Scientist: What is the target?

Colleague: A hemerythrin-like domain-containing protein from Flammeovirga, possibly just one domain of it. The site is a mostly helical surface with exposed isoleucines among polar and charged side chains. All structures and binding outcomes here come from computation, not measurement.

Scientist: The target sequence is MKRNENLIPLSHEHHHGLVFCHRLKKLNHTDQLTAVRYINDYYENHLRNHFTEEENTLAYLINDEKIKRRFLNDHNIISNIITNINITPSDVIEQGLALSQIINNHIRFEERILFPWLEENLSDKELFGIGNDLNVEVTEIEGHAFEPEFWEN

The starting minibinder, 90 residues long, is NELEEEIEELEDIMEDLIDILIALLKKLRELLKKGGGDSEEIFKLFKKASRVWIKLALVYNKLQSIEEELDDDDDDDDDDDDEFEKFKKQ

Computed backbone of the complex, before any changes:
Amino acid sequence: MKRNENLIPLSHEHHHGLVFCHRLKKLNHTDQLTAVRYINDYYENHLRNHFTEEENTLAYLINDEKIKRRFLNDHNIISNIITNINITPSDVIEQGLALSQIINNHIRFEERILFPWLEENLSDKELFGIGNDLNVEVTEIEGHAFEPEFWEN
Amino acid sequence: NELEEEIEELEDIMEDLIDILIALLKKLRELLKKGGGDSEEIFKLFKKASRVWIKLALVYNKLQSIEEELDDDDDDDDDDDDEFEKFKKQ
Repeated sequence: MKRNENLIPLSHEHHHGLVFCHRLKKLNHTDQLTAVRYINDYYENHLRNHFTEEENTLAYLINDEKIKRRFLNDHNIISNIITNINITPSDVIEQGLALSQIINNHIRFEERILFPWLEENLSDKELFGIGNDLNVEVTEIEGHAFEPEFWEN
Repeated sequence: NELEEEIEELEDIMEDLIDILIALLKKLRELLKKGGGDSEEIFKLFKKASRVWIKLALVYNKLQSIEEELDDDDDDDDDDDDEFEKFKKQ
């Protein structure tokens, strides 16, 4: 895939998001408390900041109403599902599967629709501005361990 | 075609889920009118509504993805599934 260099940091974080989606499909390999703790750990250490950075750096540049609405709505839906998982933790395995699918579809939307739209419709200066403004903390999943690694079995 | 049939099926499912959610919220409103008495029953209804809401969010999300396929997201510009498959083999 050819990605504008100013968007590569976000695509890099999307790789971590896909790993998260894969591990969500294996929550049934562990107990409820661990499953909820894993979801909260990923949200607090990676996902919330990723959404905040995208909203701060991209939202005001998205002039297409449908794309902007999908972008913002997906972030809200995902955050609300995580809230619901904390309210009803007995459902975490099933709701984690829904979360996995929705995050995966959101990443596909950003990589296949939003980012190409930005690359097509923004000037080189605006794209460079995105790269400059991204305060993307490289979240090293390898450097941030979670125990137990229930996805390994 | 098969995608248009899937859209109709998902729209029917979504309408059914909306009707279920409305029924659950009406039950919740009736409990609250009775003075909000049994907090356990109120919480049970809230949990059921939350489960329906998440199913609705999932169906809606899938509808948007399918409609994007029909609206001609046909370029060969990327393949996130391919990158995930390469990642899995590491």

How do they meet?

Colleague: Mainly through the binder's second helix, with Trp53 against target Ile81, Leu58 against target Ile102, and Arg51 paired with target Asp91.

Scientist: What do the substitutions K47R, N61A, D73G and E83K do?

Colleague: Predicted binding is weaker. Alanine removes the side-chain hydrogen bond from binder Asn61 to target Asn105, and binder Glu83 had bonded to target His15. No reliable pose emerges, so the cause is uncertain.

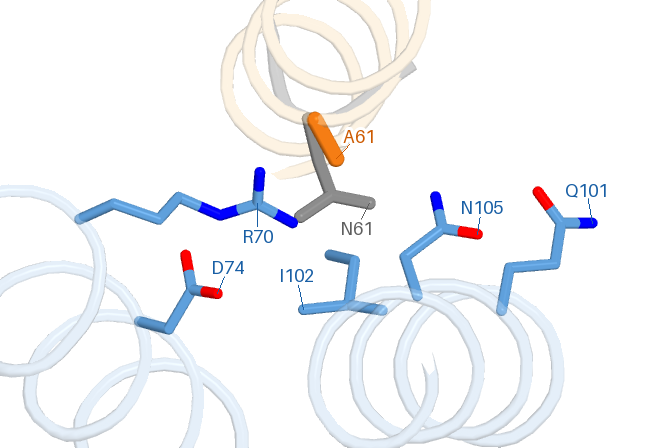
N61A near target Ile102 and Asn105, with the old side chain gray, the new one orange and target residues blue. Dashes in these pictures mark polar contacts in a single prediction; a bond that most other predictions lack is treated as absent in the text.

Scientist: And S50F, N61Y and Q64M, again from the start?

Colleague: This design is predicted to bind better and becomes the current lead. On the second helix, Phe50 covers target Ile81 and Asn84, where serine hardly reached. Tyr61 hydrogen-bonds to target Asp74 and adds packing against Ile77, while Met64 keeps glutamine's contact with target Arg70. Larger side chains plausibly bury more surface, though the pose also shifts.

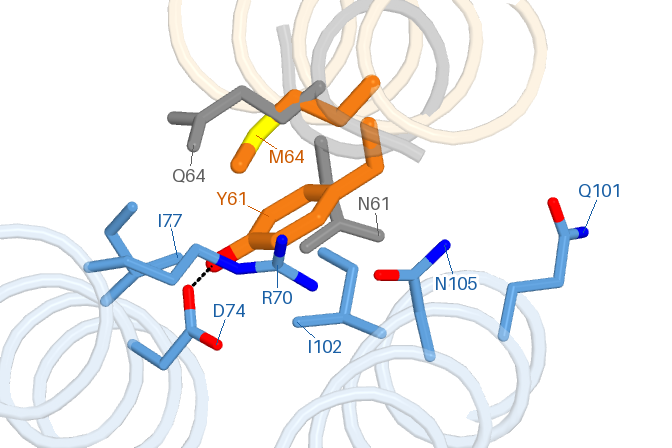
N61Y and Q64M near target Arg70, Asp74, Ile77 and Asn105.

Scientist: What about F50Y, I54F and Y61K on that lead?

Colleague: The predicted effect is strongly negative, with no dependable pose. Binder Ile54 lay against target Ile81 and Gln95, where a ring may fit poorly, and lysine lacks Tyr61's broad packing face.

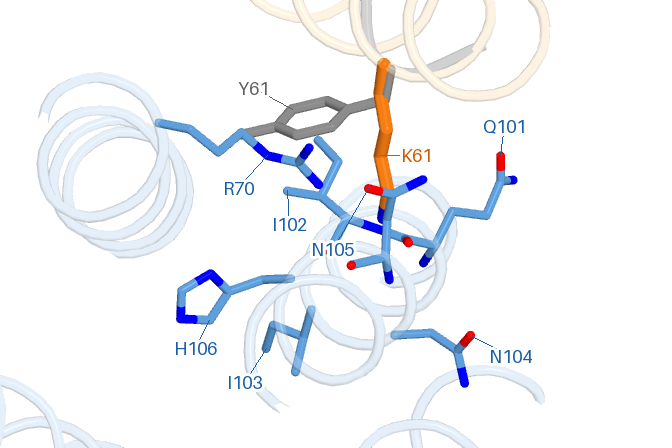
Y61K overlaid on the earlier pose, near target Arg70, Ile102 and Asn105.

Scientist: Next come A57H, L58Y, Y61H and E68D.

Colleague: Predicted binding is much weaker, and the placement is unresolved. Binder Leu58 rested on target Ala98, Gln101 and Ile102, and Ala57 just grazed target Ile77 and Ile102. Rings with polar groups may suit this greasy patch badly.

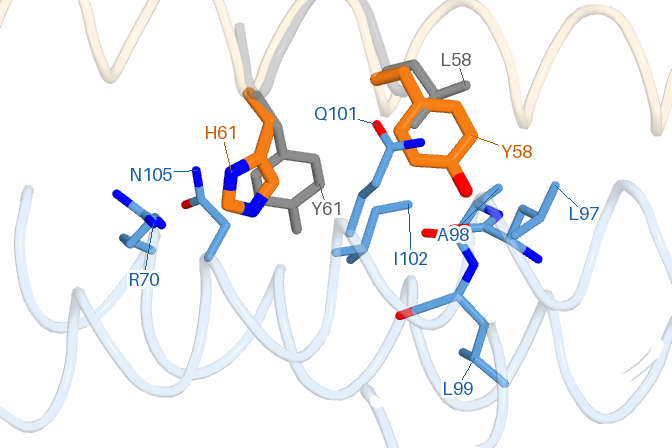
Y61H and L58Y overlaid on the earlier pose, near target Ala98, Gln101 and Ile102.

Scientist: How do Y60I, Y61I, S65A and E68R fare?

Colleague: The variant is predicted to bind far worse and has no trustworthy pose. Alanine cannot keep binder Ser65's hydrogen bond to target Asn105. Binder Glu68 paired with target Arg70, so reversing its charge may cause repulsion.

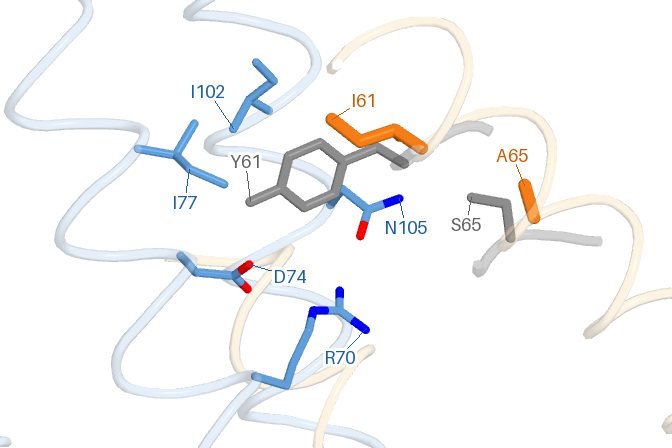
Y61I and S65A overlaid on the earlier pose, near target Asp74, Ile77 and Asn105.

Scientist: Then E6K, W53F, Y61A and S65D?

Colleague: Their predicted effect is sharply negative, leaving the pose uncertain. Binder Trp53 spanned target Ile77, Asn80 and Ile81. Shrinking it together with Tyr61 may uncover too much of that surface, but no substitution can be blamed alone.

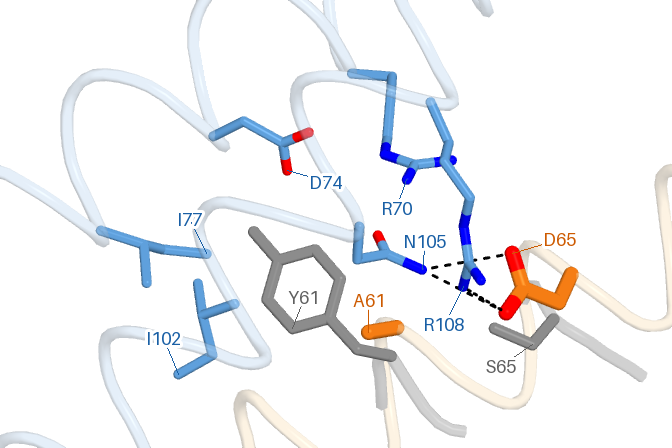
Y61A and S65D near target Asp74, Asn105 and Arg108.

Scientist: What happens with F50L, I54T and L58N?

Colleague: Predicted binding is far weaker, without a credible pose. These binder positions covered the target around Ile81, Ala98 and Ile102. Smaller or more polar side chains probably shield it from water less well.

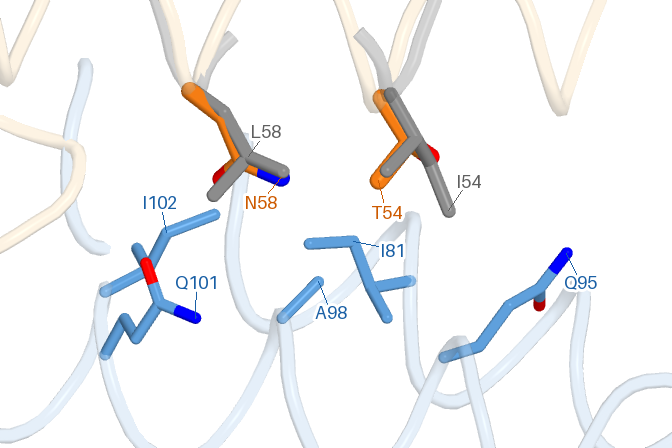
I54T and L58N overlaid on the earlier pose, near target Ile81, Ala98 and Ile102.

Scientist: And the step with L28R, K47R, A57V and Y61A?

Colleague: Predicted binding is stronger, making this the current lead. Val57 packs against target Ile77 and Ile102, which alanine only brushed. Arg47 keeps lysine's contact with target Thr88 and adds a salt bridge to Asp91. Ala61 gives up tyrosine's reach but meets target Asn105 through a backbone hydrogen bond, and Arg28 makes no lasting contact. Ala61 also appeared in losing variants, so valine may be compensating for the missing ring.

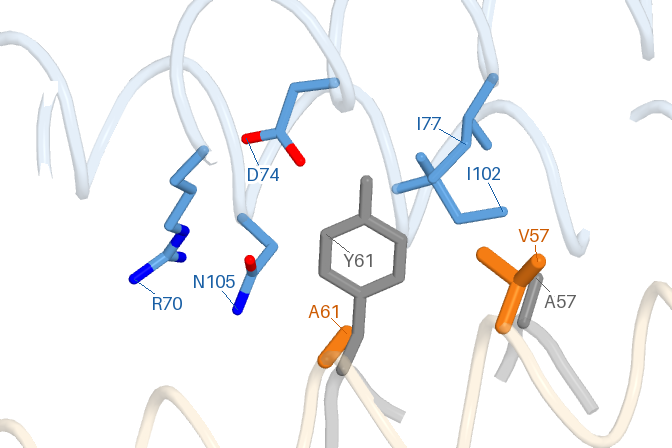
Y61A and A57V near target Ile77, Ile102 and Asn105.

Scientist: From there, F46Y, I54K and D80N?

Colleague: That design is predicted to bind much worse, in a different pose. Tyr46 hydrogen-bonds to target Asp91 and Gln95, where phenylalanine made only glancing contacts nearby. Lys54 trades packing on target Ile81 for a salt bridge to Glu94. The new polar contacts apparently fail to repay the lost hydrophobic one.

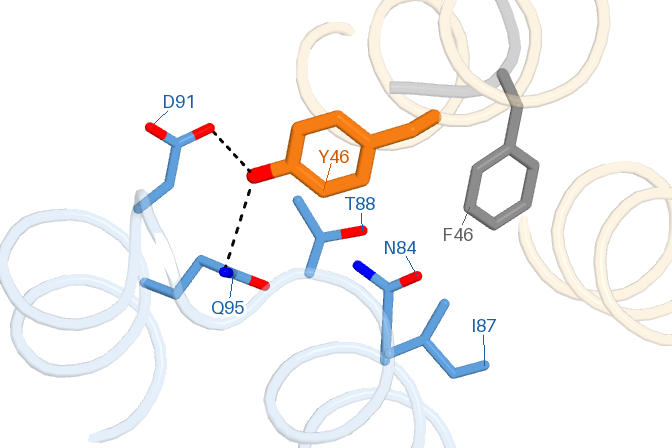
F46Y near target Asn84, Thr88, Asp91 and Gln95.

Scientist: What of W53T, I54Y, V57L and D77K?

Colleague: The predicted effect is heavily negative, and no pose is convincing. Threonine cannot match binder Trp53's coverage of target Ile77 and Ile81, while bulkier residues at binder 54 and 57 may crowd the same patch.

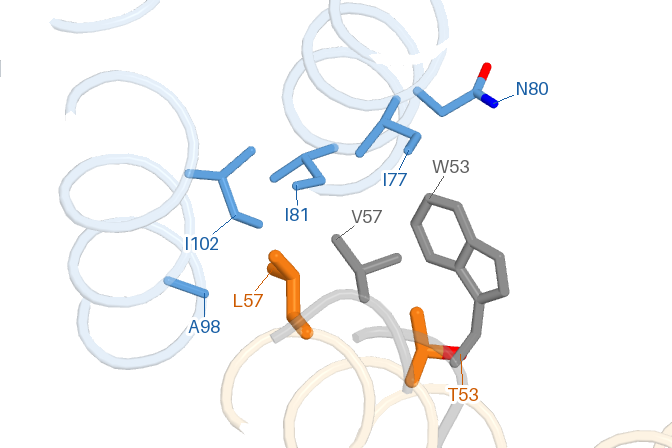
V57L and W53T overlaid on the earlier pose, near target Ile77, Ile81 and Ile102.

Scientist: How about R47K, F50W, S65T and D72E?

Colleague: Predicted binding is weaker. Lys47 loses arginine's salt bridge to target Asp91, which may matter. Yet Trp50 gains packing on target Asn80 and Ile81, Thr65 keeps the bond to target Asn105, and Glu72 pairs with target Arg112, so the contacts explain little.

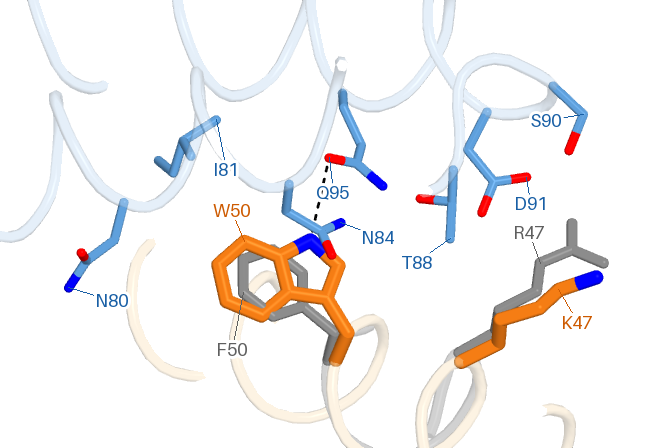
F50W and R47K near target Ile81, Asn84, Thr88 and Asp91.

Scientist: And D38S, F50N, E68I and E85L?

Colleague: Predicted binding is about unchanged, so the current lead stays. Asn50 hydrogen-bonds to target Asn84 and Gln95, which phenylalanine packed against, suggesting that a ring is optional. Ile68 lies on target Arg108 and Phe109, whereas glutamate touched Ile113. The other substitutions sit away from the interface.

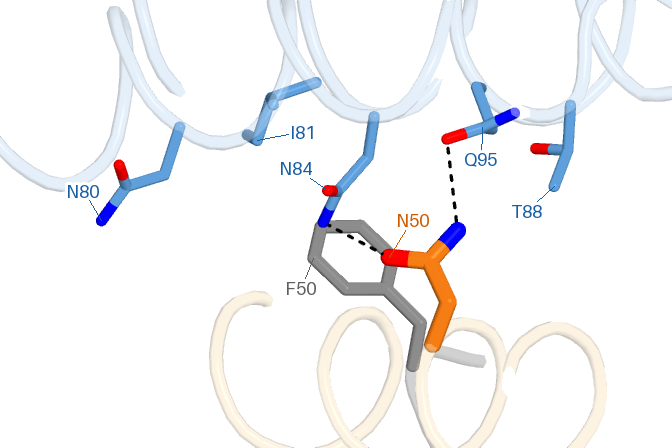
F50N near target Asn84 and Gln95.

Scientist: What do G36E, S65D, E68I and D74I give?

Colleague: A design predicted to bind far better, and now the current lead. Asp65 keeps serine's hydrogen bond to target Asn105 and adds a salt bridge to Arg108. Ile68 covers target Phe109 as well as Ile113, a good hydrophobic match. In the binder's loops, Ile74 skims target Arg112 and Glu36 stays clear. The pose shifts, bringing first-helix Glu4 to target Lys66, and Glu8 and Glu11 to target Arg69. S65D and E68I each appeared earlier without a gain, so the combination probably matters.

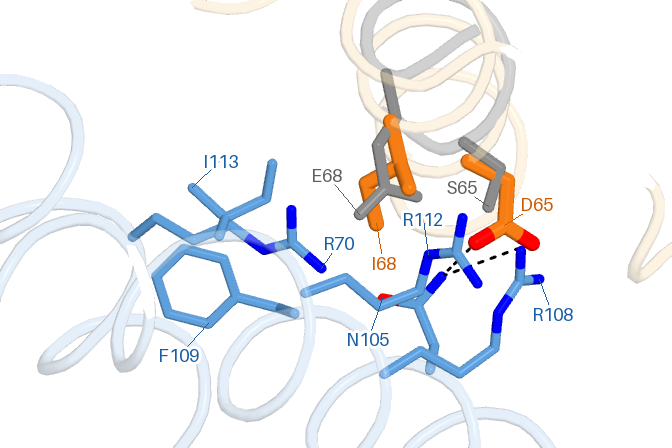
E68I and S65D near target Asn105, Arg108, Phe109 and Ile113.

Scientist: Then E8R, E11F, F50L and Y60D?

Colleague: Predicted binding is much weaker, and the pose changes. Binder positions 8 and 11 lose their salt bridges to target Arg69. Asp60 swaps tyrosine's packing on target Ile77 for polar contacts with Arg70 and Asn105, and Leu50 moves to target Ala98. Losing acids opposite an arginine is a plausible cause.

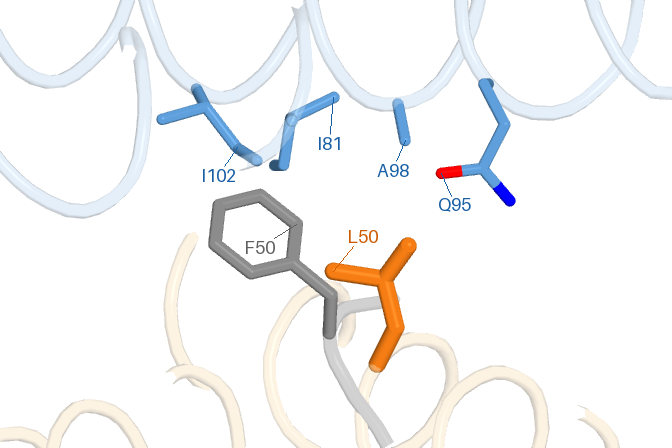
F50L with the old binder overlaid on the new pose, near target Ile81, Gln95 and Ala98.

Scientist: And M14D, I54V, D72E and F84Q?

Colleague: The variant is predicted to bind far worse, so it is dropped. Asp14 abandons methionine's packing on target Ile77 for polar contacts with Arg69 and Asn73, while binder Glu8 and Glu11 lose Arg69. Val54 touches target Gln95 instead of Ile81 and Ala98. Glu72 pairs with target Arg112, but that seemingly cannot offset the lost hydrophobic packing.

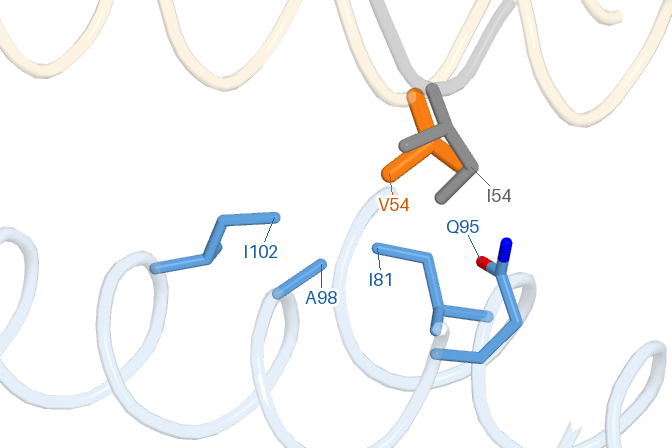
I54V near target Ile81, Gln95 and Ala98.

Scientist: Which design comes out best overall?

Colleague: The one carrying L28R, G36E, K47R, S50F, A57V, N61A, Q64M, S65D, E68I and D74I. It is predicted to bind far better than the start, with a confidently modelled interface.

Its sequence is NELEEEIEELEDIMEDLIDILIALLKKRRELLKKGEGDSEEIFKLFRKAFRVWIKLVLVYAKLMDIEIELDDDIDDDDDDDDEFEKFKKQ

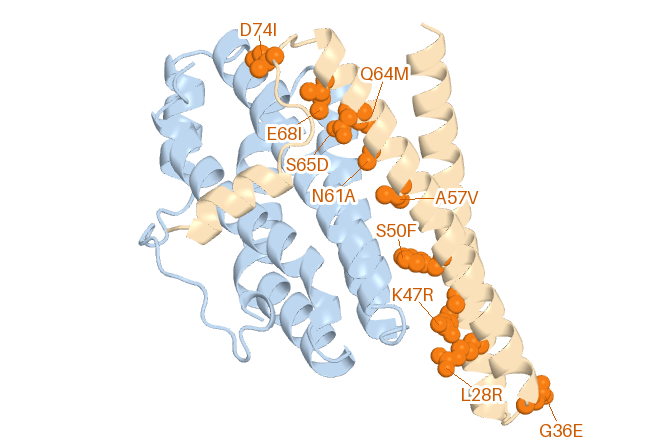
The final complex, with the target pale blue, the binder pale orange and side chains that differ from the start as orange spheres.

Scientist: So what does this target want from a binder?

Colleague: The predictions favor a fitted hydrophobic center, with binder Trp53, Ile54, Val57 and Leu58 over target Ile77, Ile81, Ala98 and Ile102, flanked by Met14 and Tyr60. Binder Ile68 suits target Phe109 and Ile113. Around these, they favor complementary charges: binder Arg47 and Arg51 toward target Asp91 and Glu94, Asp65 toward target Arg108, and first-helix glutamates toward target Lys66 and Arg69. Binder position 50 can accommodate phenylalanine or asparagine, and 61 tyrosine or alanine, depending on the other substitutions.

They disfavor shrinking Trp53, replacing Ile54 or Leu58, and trading central packing for salt bridges. Since the substitutions always came in groups, these are patterns across designs, and no single residue's contribution is established.